# Exploring a nanobody interface with benzoylsuccinyl-CoA thiolase

The target was a bacterial benzoylsuccinyl-CoA thiolase.

Target sequence: MGGSTVANEQKTRVAAQEGWFVVDEKPRLIGLHDASSGSYFFPKDVSIVRAPGHAEAELKEVELSQTGKLWSYTTNHYQPPEPYVSPDPFVPYTVAAVELTKERMVVLGQLAAGVDPATLEVGQEMELVLGTLYEDDEHEYVVWNWRPTGAEAA

Starting nanobody: QVQLQESGGGLVQAGGSLRLSCAASGRTDSIDAMGWFRQAPGKEREFVTAILWKRGHPNYADSVKGRFTISRDNAKNTAYLQMNSLKPEDTAVYYCAGSIFPFLGIQELYEYWGQGTQVTVSS

A model of the two together, with the target as the first chain:
Amino acid sequence: MGGSTVANEQKTRVAAQEGWFVVDEKPRLIGLHDASSGSYFFPKDVSIVRAPGHAEAELKEVELSQTGKLWSYTTNHYQPPEPYVSPDPFVPYTVAAVELTKERMVVLGQLAAGVDPATLEVGQEMELVLGTLYEDDEHEYVVWNWRPTGAEAA
Amino acid sequence: QVQLQESGGGLVQAGGSLRLSCAASGRTDSIDAMGWFRQAPGKEREFVTAILWKRGHPNYADSVKGRFTISRDNAKNTAYLQMNSLKPEDTAVYYCAGSIFPFLGIQELYEYWGQGTQVTVSS
């Protein structure tokens, strides 16, 4: 144990919602699969609250596809919390709806930072990435975002 | 299903305070964010504040920061909005909203909505 730990700090990335996705270099959503119907669900806790008498099926946790096709998107211009949390005075946000082809399921998420929504094309391939929701002195709290495949090569 | 029930709205003079409550019932363990949006007559609904349910991290619109405080009581499945230093511009119908996703200010990701409660701030 030396004193060298003080300068070499990249904050530990922590899921803002534990158990719903994997935090690593290839993030993956965790959903449920019903083998009897072949249906997939996300998030994994959705099934129990649906209806009275709804029995827990044999739902198994599965990792979902990391890519999909852009189904639709919406850009909103509400005023974000400011000024002390955001360095930008106002930034529109975009919600991307991405269809996971294998699962035949649409998953919503925020468009990744740095992607210009004007460049989006419905049907283009999108990949799952992590984005920062907020951070404190010790941790970076992340959630999933969507971005076009290959956008990181900027 | 999740049902949200607001309480605490009313008429108050400028500079006064009001406390809203939003009780969630049903399958509440699927809620990951809870918050408040408001809509004044003739205006679009706007974000006021939200809190991550498990982490307790709040987020505020600039127009209310320093005056409003969101909190939650996980044992009671209830979010609270303490509104201080109220201004006539705060007059609106306030909607409690819940999301199964951990995104705070994104209205389209809020799946559950209350009926709304009127807050009127007189000058």

All structures, and all effects on binding, were computed rather than measured.

## 1. L to F at position 109

In the binder's CDR3 loop, L109 rested against the target's L108. Its replacement with phenylalanine was predicted to be advantageous, and the variant became the running best. F109 reached target V95 and G109 as well as L108, probably because a broad ring covers this nonpolar patch more fully. The nanobody also shifted, gaining hydrogen bonds to target A16 and Q17 while loosening its contact with V49.

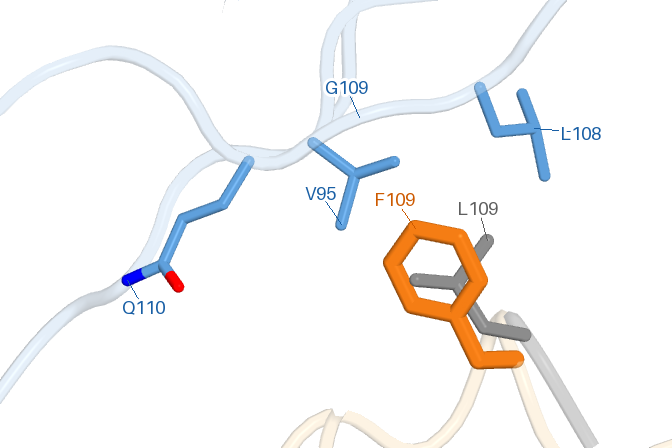
L to F at position 109, with the old side chain in gray, the new one in orange, and target V95, L108, G109 and Q110 in blue. Only one of the repeated predictions is pictured each time, with dashes for its possible hydrogen bonds; the text goes by what most predictions agree on, which may be fewer bonds.

## 2. F to A at position 101

The ring of F101, in CDR3, lay among target W20, P43 and W144. Alanine was strongly disfavored by the calculation. No reliable binding arrangement emerged, suggesting that the ring was an anchor that a lone methyl group could not replace.

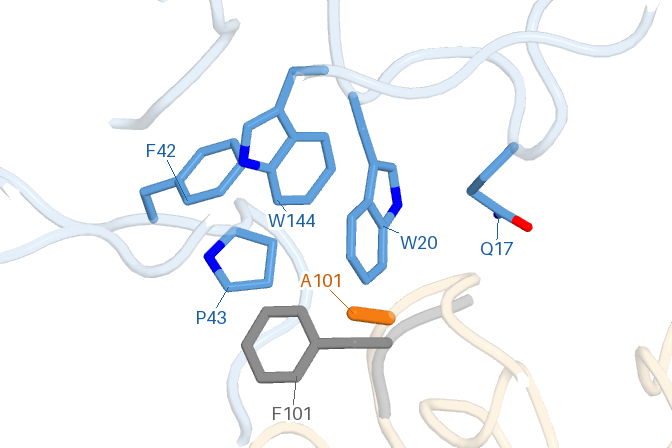
F to A at position 101, with target W20, P43 and W144.

## 3. P to V at position 102

Next along CDR3, P102 touched target Q17 and V143. Valine came out ahead in the prediction and was carried forward. It kept Q17 and exchanged V143 for target L133, although binder D32 and R55 each lost an interaction. A compact branched side chain may have fitted better here, or the loop may have benefited from losing proline's backbone constraint.

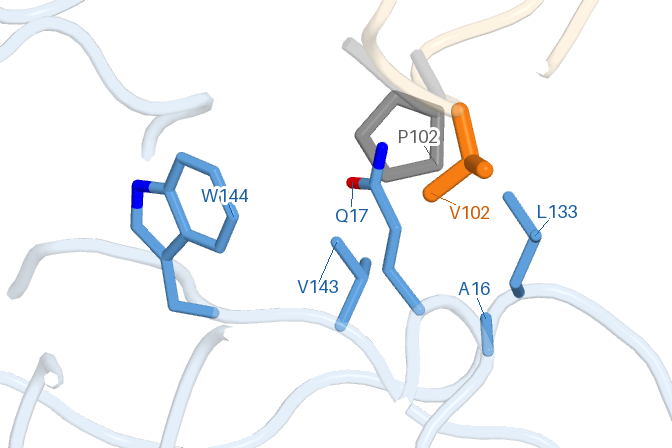
P to V at position 102, with target Q17, L133 and V143.

## 4. V to F at position 102

The newly installed V102 sat against target Q17 and L133. Phenylalanine was expected to reduce affinity sharply, so valine stayed. The variant could not be placed on the target with any certainty. A site that accommodated proline and valine probably lacked room for a large aromatic ring.

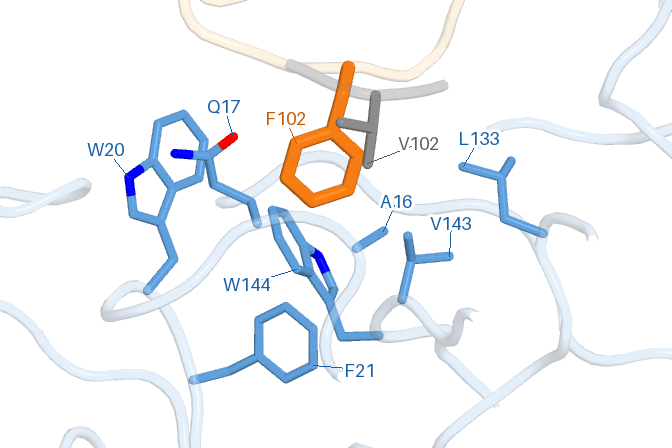
V to F at position 102, with target Q17, W20, L133 and W144.

## 5. S to I at position 30

S30, in CDR1, had no consistent contact with the target. The calculation favored isoleucine, which joined the running best. I30 only grazed target D45, so the contacts did not explain the gain.

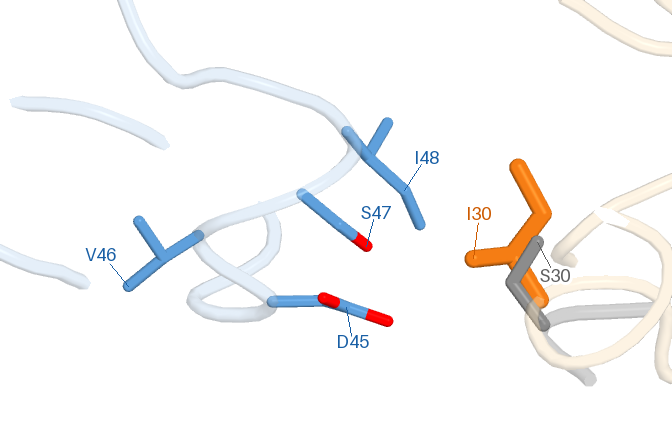
S to I at position 30, with target D45, V46, S47 and I48.

## 6. A to T at position 33, F to Y at position 101, Q to E at position 107

A33 in CDR1 had no regular partner on the target. In CDR3, F101 lay against target W20 and W144, while Q107 brushed target Y93. Together, the replacements were expected to enhance affinity, and all three were kept.

Y101 met target P43 along with both tryptophans, whereas T33 and E107 made no lasting contact. Nearby, binder V102 picked up target A16, and binder L104 picked up target L133. CDR3 may have settled more snugly, but no single replacement could be credited.

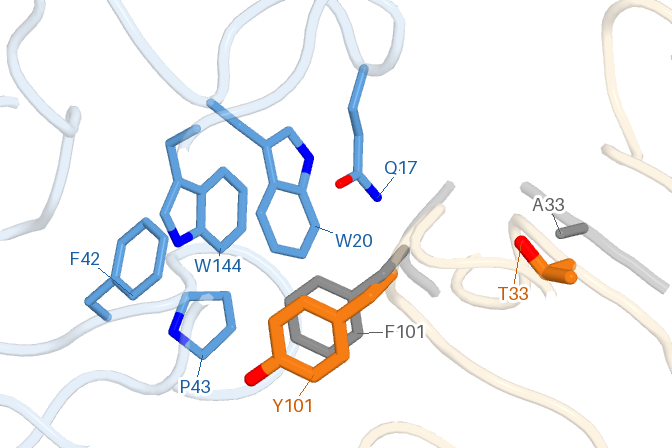
F to Y at position 101 and A to T at position 33, with target W20, P43 and W144.

## 7. I to V at position 30, R to Y at position 55, Y to R at position 101

Binder I30 skimmed target V46, and Y101 occupied the target's W20, P43 and W144 cluster. R55, in CDR2, formed a salt bridge with target E18, hydrogen-bonded to the backbone of A16 and leaned on Y141. This variant came out far behind in the prediction and was dropped. It had no dependable bound structure. Losing the salt bridge or putting a charge among the tryptophans could each have been costly, but the three replacements could not be disentangled.

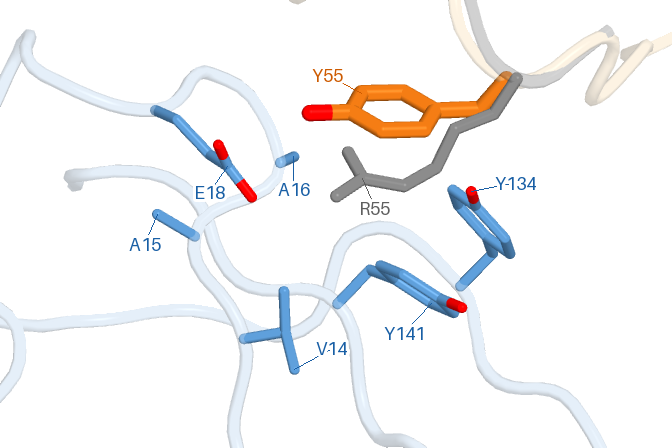
R to Y at position 55, overlaid on the earlier design's pose, with target A16, E18 and Y141.

## 8. Y to L at position 101

Here binder Y101, nestled against target W20, P43 and W144, was replaced alone. Leucine was predicted to be severely damaging, and tyrosine remained. L101 touched the same residues, although binder I100 lost contact with target W20. Given the alanine result too, the site seemed to need a flat aromatic face, which can lie against tryptophan and proline rings in a way that a branched side chain cannot.

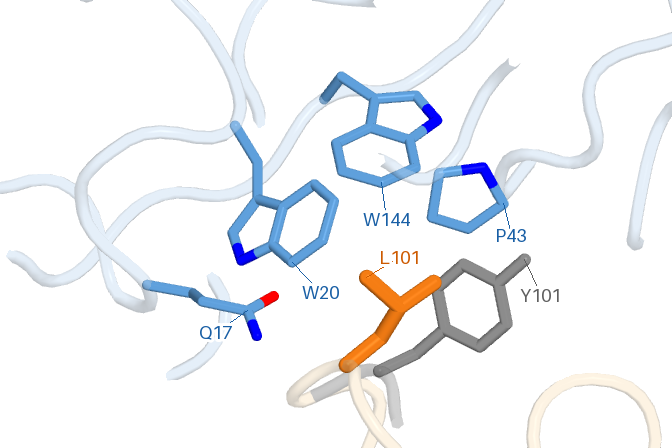
Y to L at position 101, with target Q17, W20, P43 and W144.

## 9. H to Y at position 57

H57, in CDR2, rested on target Y134. Tyrosine was predicted to be tolerated, with no clear gain, so the running best kept histidine. Y57 maintained the contact, while binder R55 lost its salt bridge to target E18. One aromatic ring could apparently stand in for another.

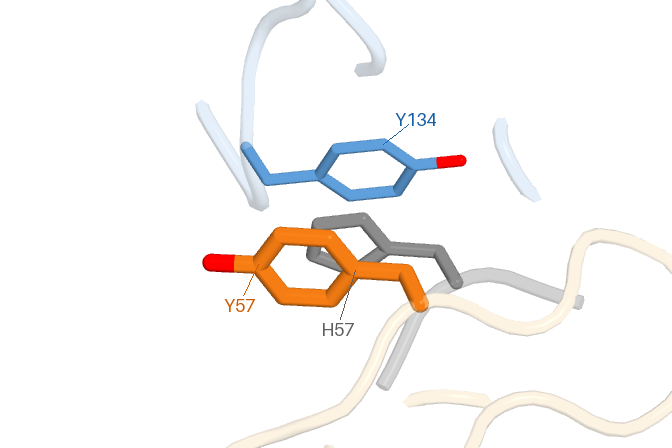
H to Y at position 57, with target Y134.

## 10. H to L at position 57

The same binder histidine, beside target Y134, was next exchanged for leucine. The calculation heavily disfavored this variant, and it was set aside. L57 still reached Y134, but the nanobody moved on the target. Since histidine and tyrosine fared alike, ring-to-ring contact probably helped to hold its orientation.

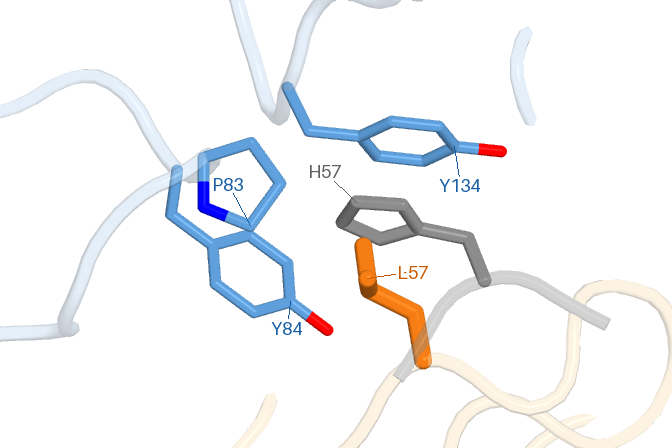
H to L at position 57, with target P83, Y84 and Y134.

## 11. L to N at position 104

In CDR3, L104 made a nonpolar contact with target L133. Asparagine was expected to reduce affinity and was not retained. N104 scarcely reached L133, and binder F103 lost target Q110, although framework residue D62 gained a contact with target P89. A polar amide was probably a poor partner for the target's leucine.

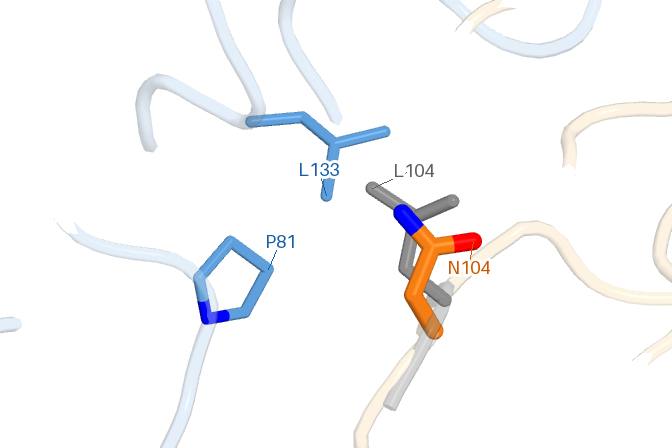
L to N at position 104, with target P81 and L133.

## 12. R to L at position 27

R27, in CDR1, made only glancing contact with target V49. Leucine came out about level in the prediction, leaving the running best unchanged. L27 found no stable partner, while binder R55 gained a hydrogen bond to the backbone of target A15. Position 27 seemed too peripheral to matter much.

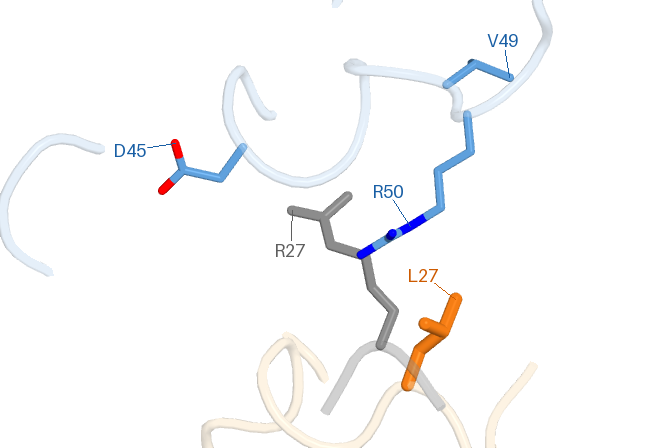
R to L at position 27, with target D45, V49 and R50.

## 13. I to K at position 106

CDR3 residue I106 fitted against target Y93 and Q110. Lysine was predicted to be highly damaging, so isoleucine stayed. K106 retained only Y93, and binder F109 lost its contact with target G109. A flexible, charged side chain probably filled the space poorly and would have been costly to shield from water.

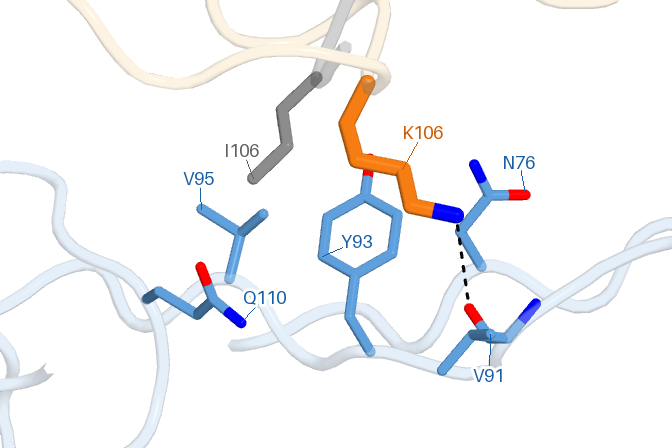
I to K at position 106, with target Y93, V95 and Q110.

## 14. L to Y at position 104

This variant returned to binder L104, the partner of target L133. Tyrosine was expected to leave affinity about the same, and leucine was kept. Y104 touched both L133 and Y134 on the target. Elsewhere, binder E108 gained a hydrogen bond to target N76, and binder V102 lost target A16. Unlike asparagine, tyrosine presumably offered enough nonpolar surface for L133, though its extra reach brought no net benefit.

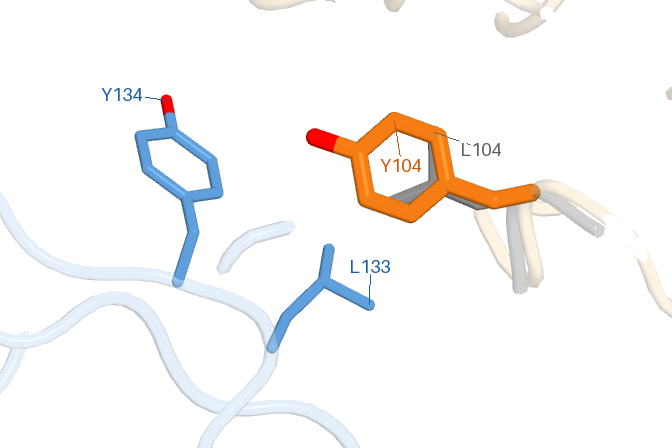
L to Y at position 104, with target L133 and Y134.

## 15. R to K at position 55, Y to R at position 101, L to R at position 104

Binder R55 engaged target A16, E18 and Y141; Y101 met target W20, P43 and W144; and L104 touched target L133. The combination fell far behind in the prediction and was discarded. No trustworthy placement on the target was found. Arginines at two nonpolar sites were a plausible cause, and lysine may not have reproduced the hydrogen bonding of R55, but the individual effects remained unknown.

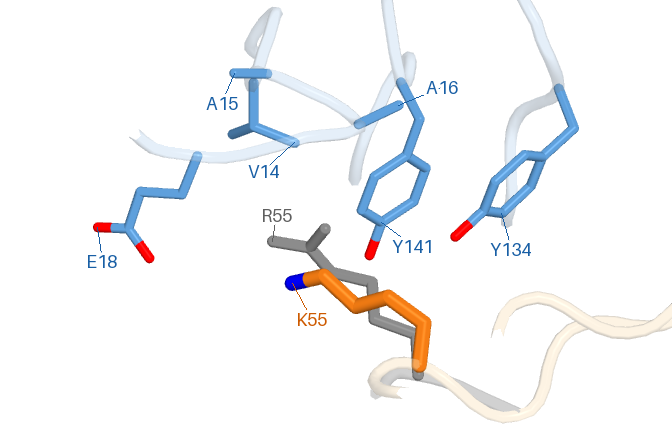
R to K at position 55, with target A16, E18 and Y141.

## The final design

The best design overall was variant 6, which came out far ahead of the starting nanobody in the prediction. It carried S to I at position 30, A to T at position 33, F to Y at position 101, P to V at position 102, Q to E at position 107 and L to F at position 109. Its interface was modelled with confidence.

Final sequence: QVQLQESGGGLVQAGGSLRLSCAASGRTDIIDTMGWFRQAPGKEREFVTAILWKRGHPNYADSVKGRFTISRDNAKNTAYLQMNSLKPEDTAVYYCAGSIYVFLGIEEFYEYWGQGTQVTVSS

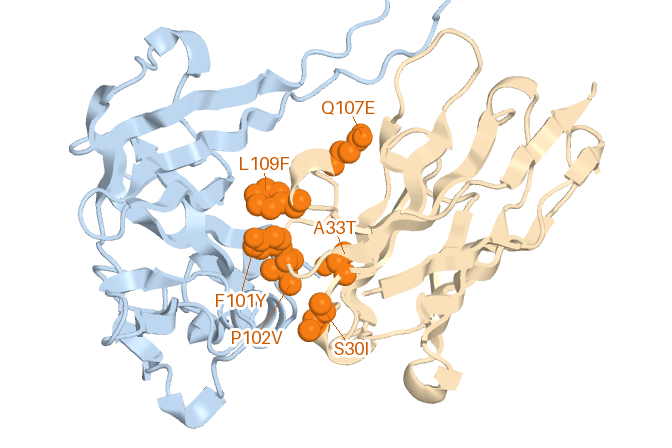
The final complex, with the target in pale blue, the binder in pale orange and the side chains that differ from the start as orange spheres.

## What the predictions favored for this target

A largely nonpolar CDR3 carried most of the modelled interface. The predictions favored an aromatic ring at binder position 101 against target W20, P43 and W144, a compact valine at 102, and phenylalanine at 109 over target V95, L108 and G109. Leucine or tyrosine at 104 suited target L133, and isoleucine at 106 suited target Y93 and Q110. Binder I100 and F103 also made close contacts but were never varied.

In CDR2, the calculation preferred a ring at 57, either histidine or tyrosine, against target Y134. Binder R55 supplied polar links to target A16 and E18, although it was never replaced alone, and D32 in CDR1 hydrogen-bonded to target Q17. Isoleucine at binder position 30 was favored without an evident structural reason.

The predictions argued against removing the ring at 57 or 101, or placing a bulky ring at 102, a small polar residue at 104 or a positive charge at 106. Shape appeared to matter as much as hydrophobicity: leucine at 57 or 101 touched the same target residues as the ring it replaced, yet was expected to weaken binding greatly.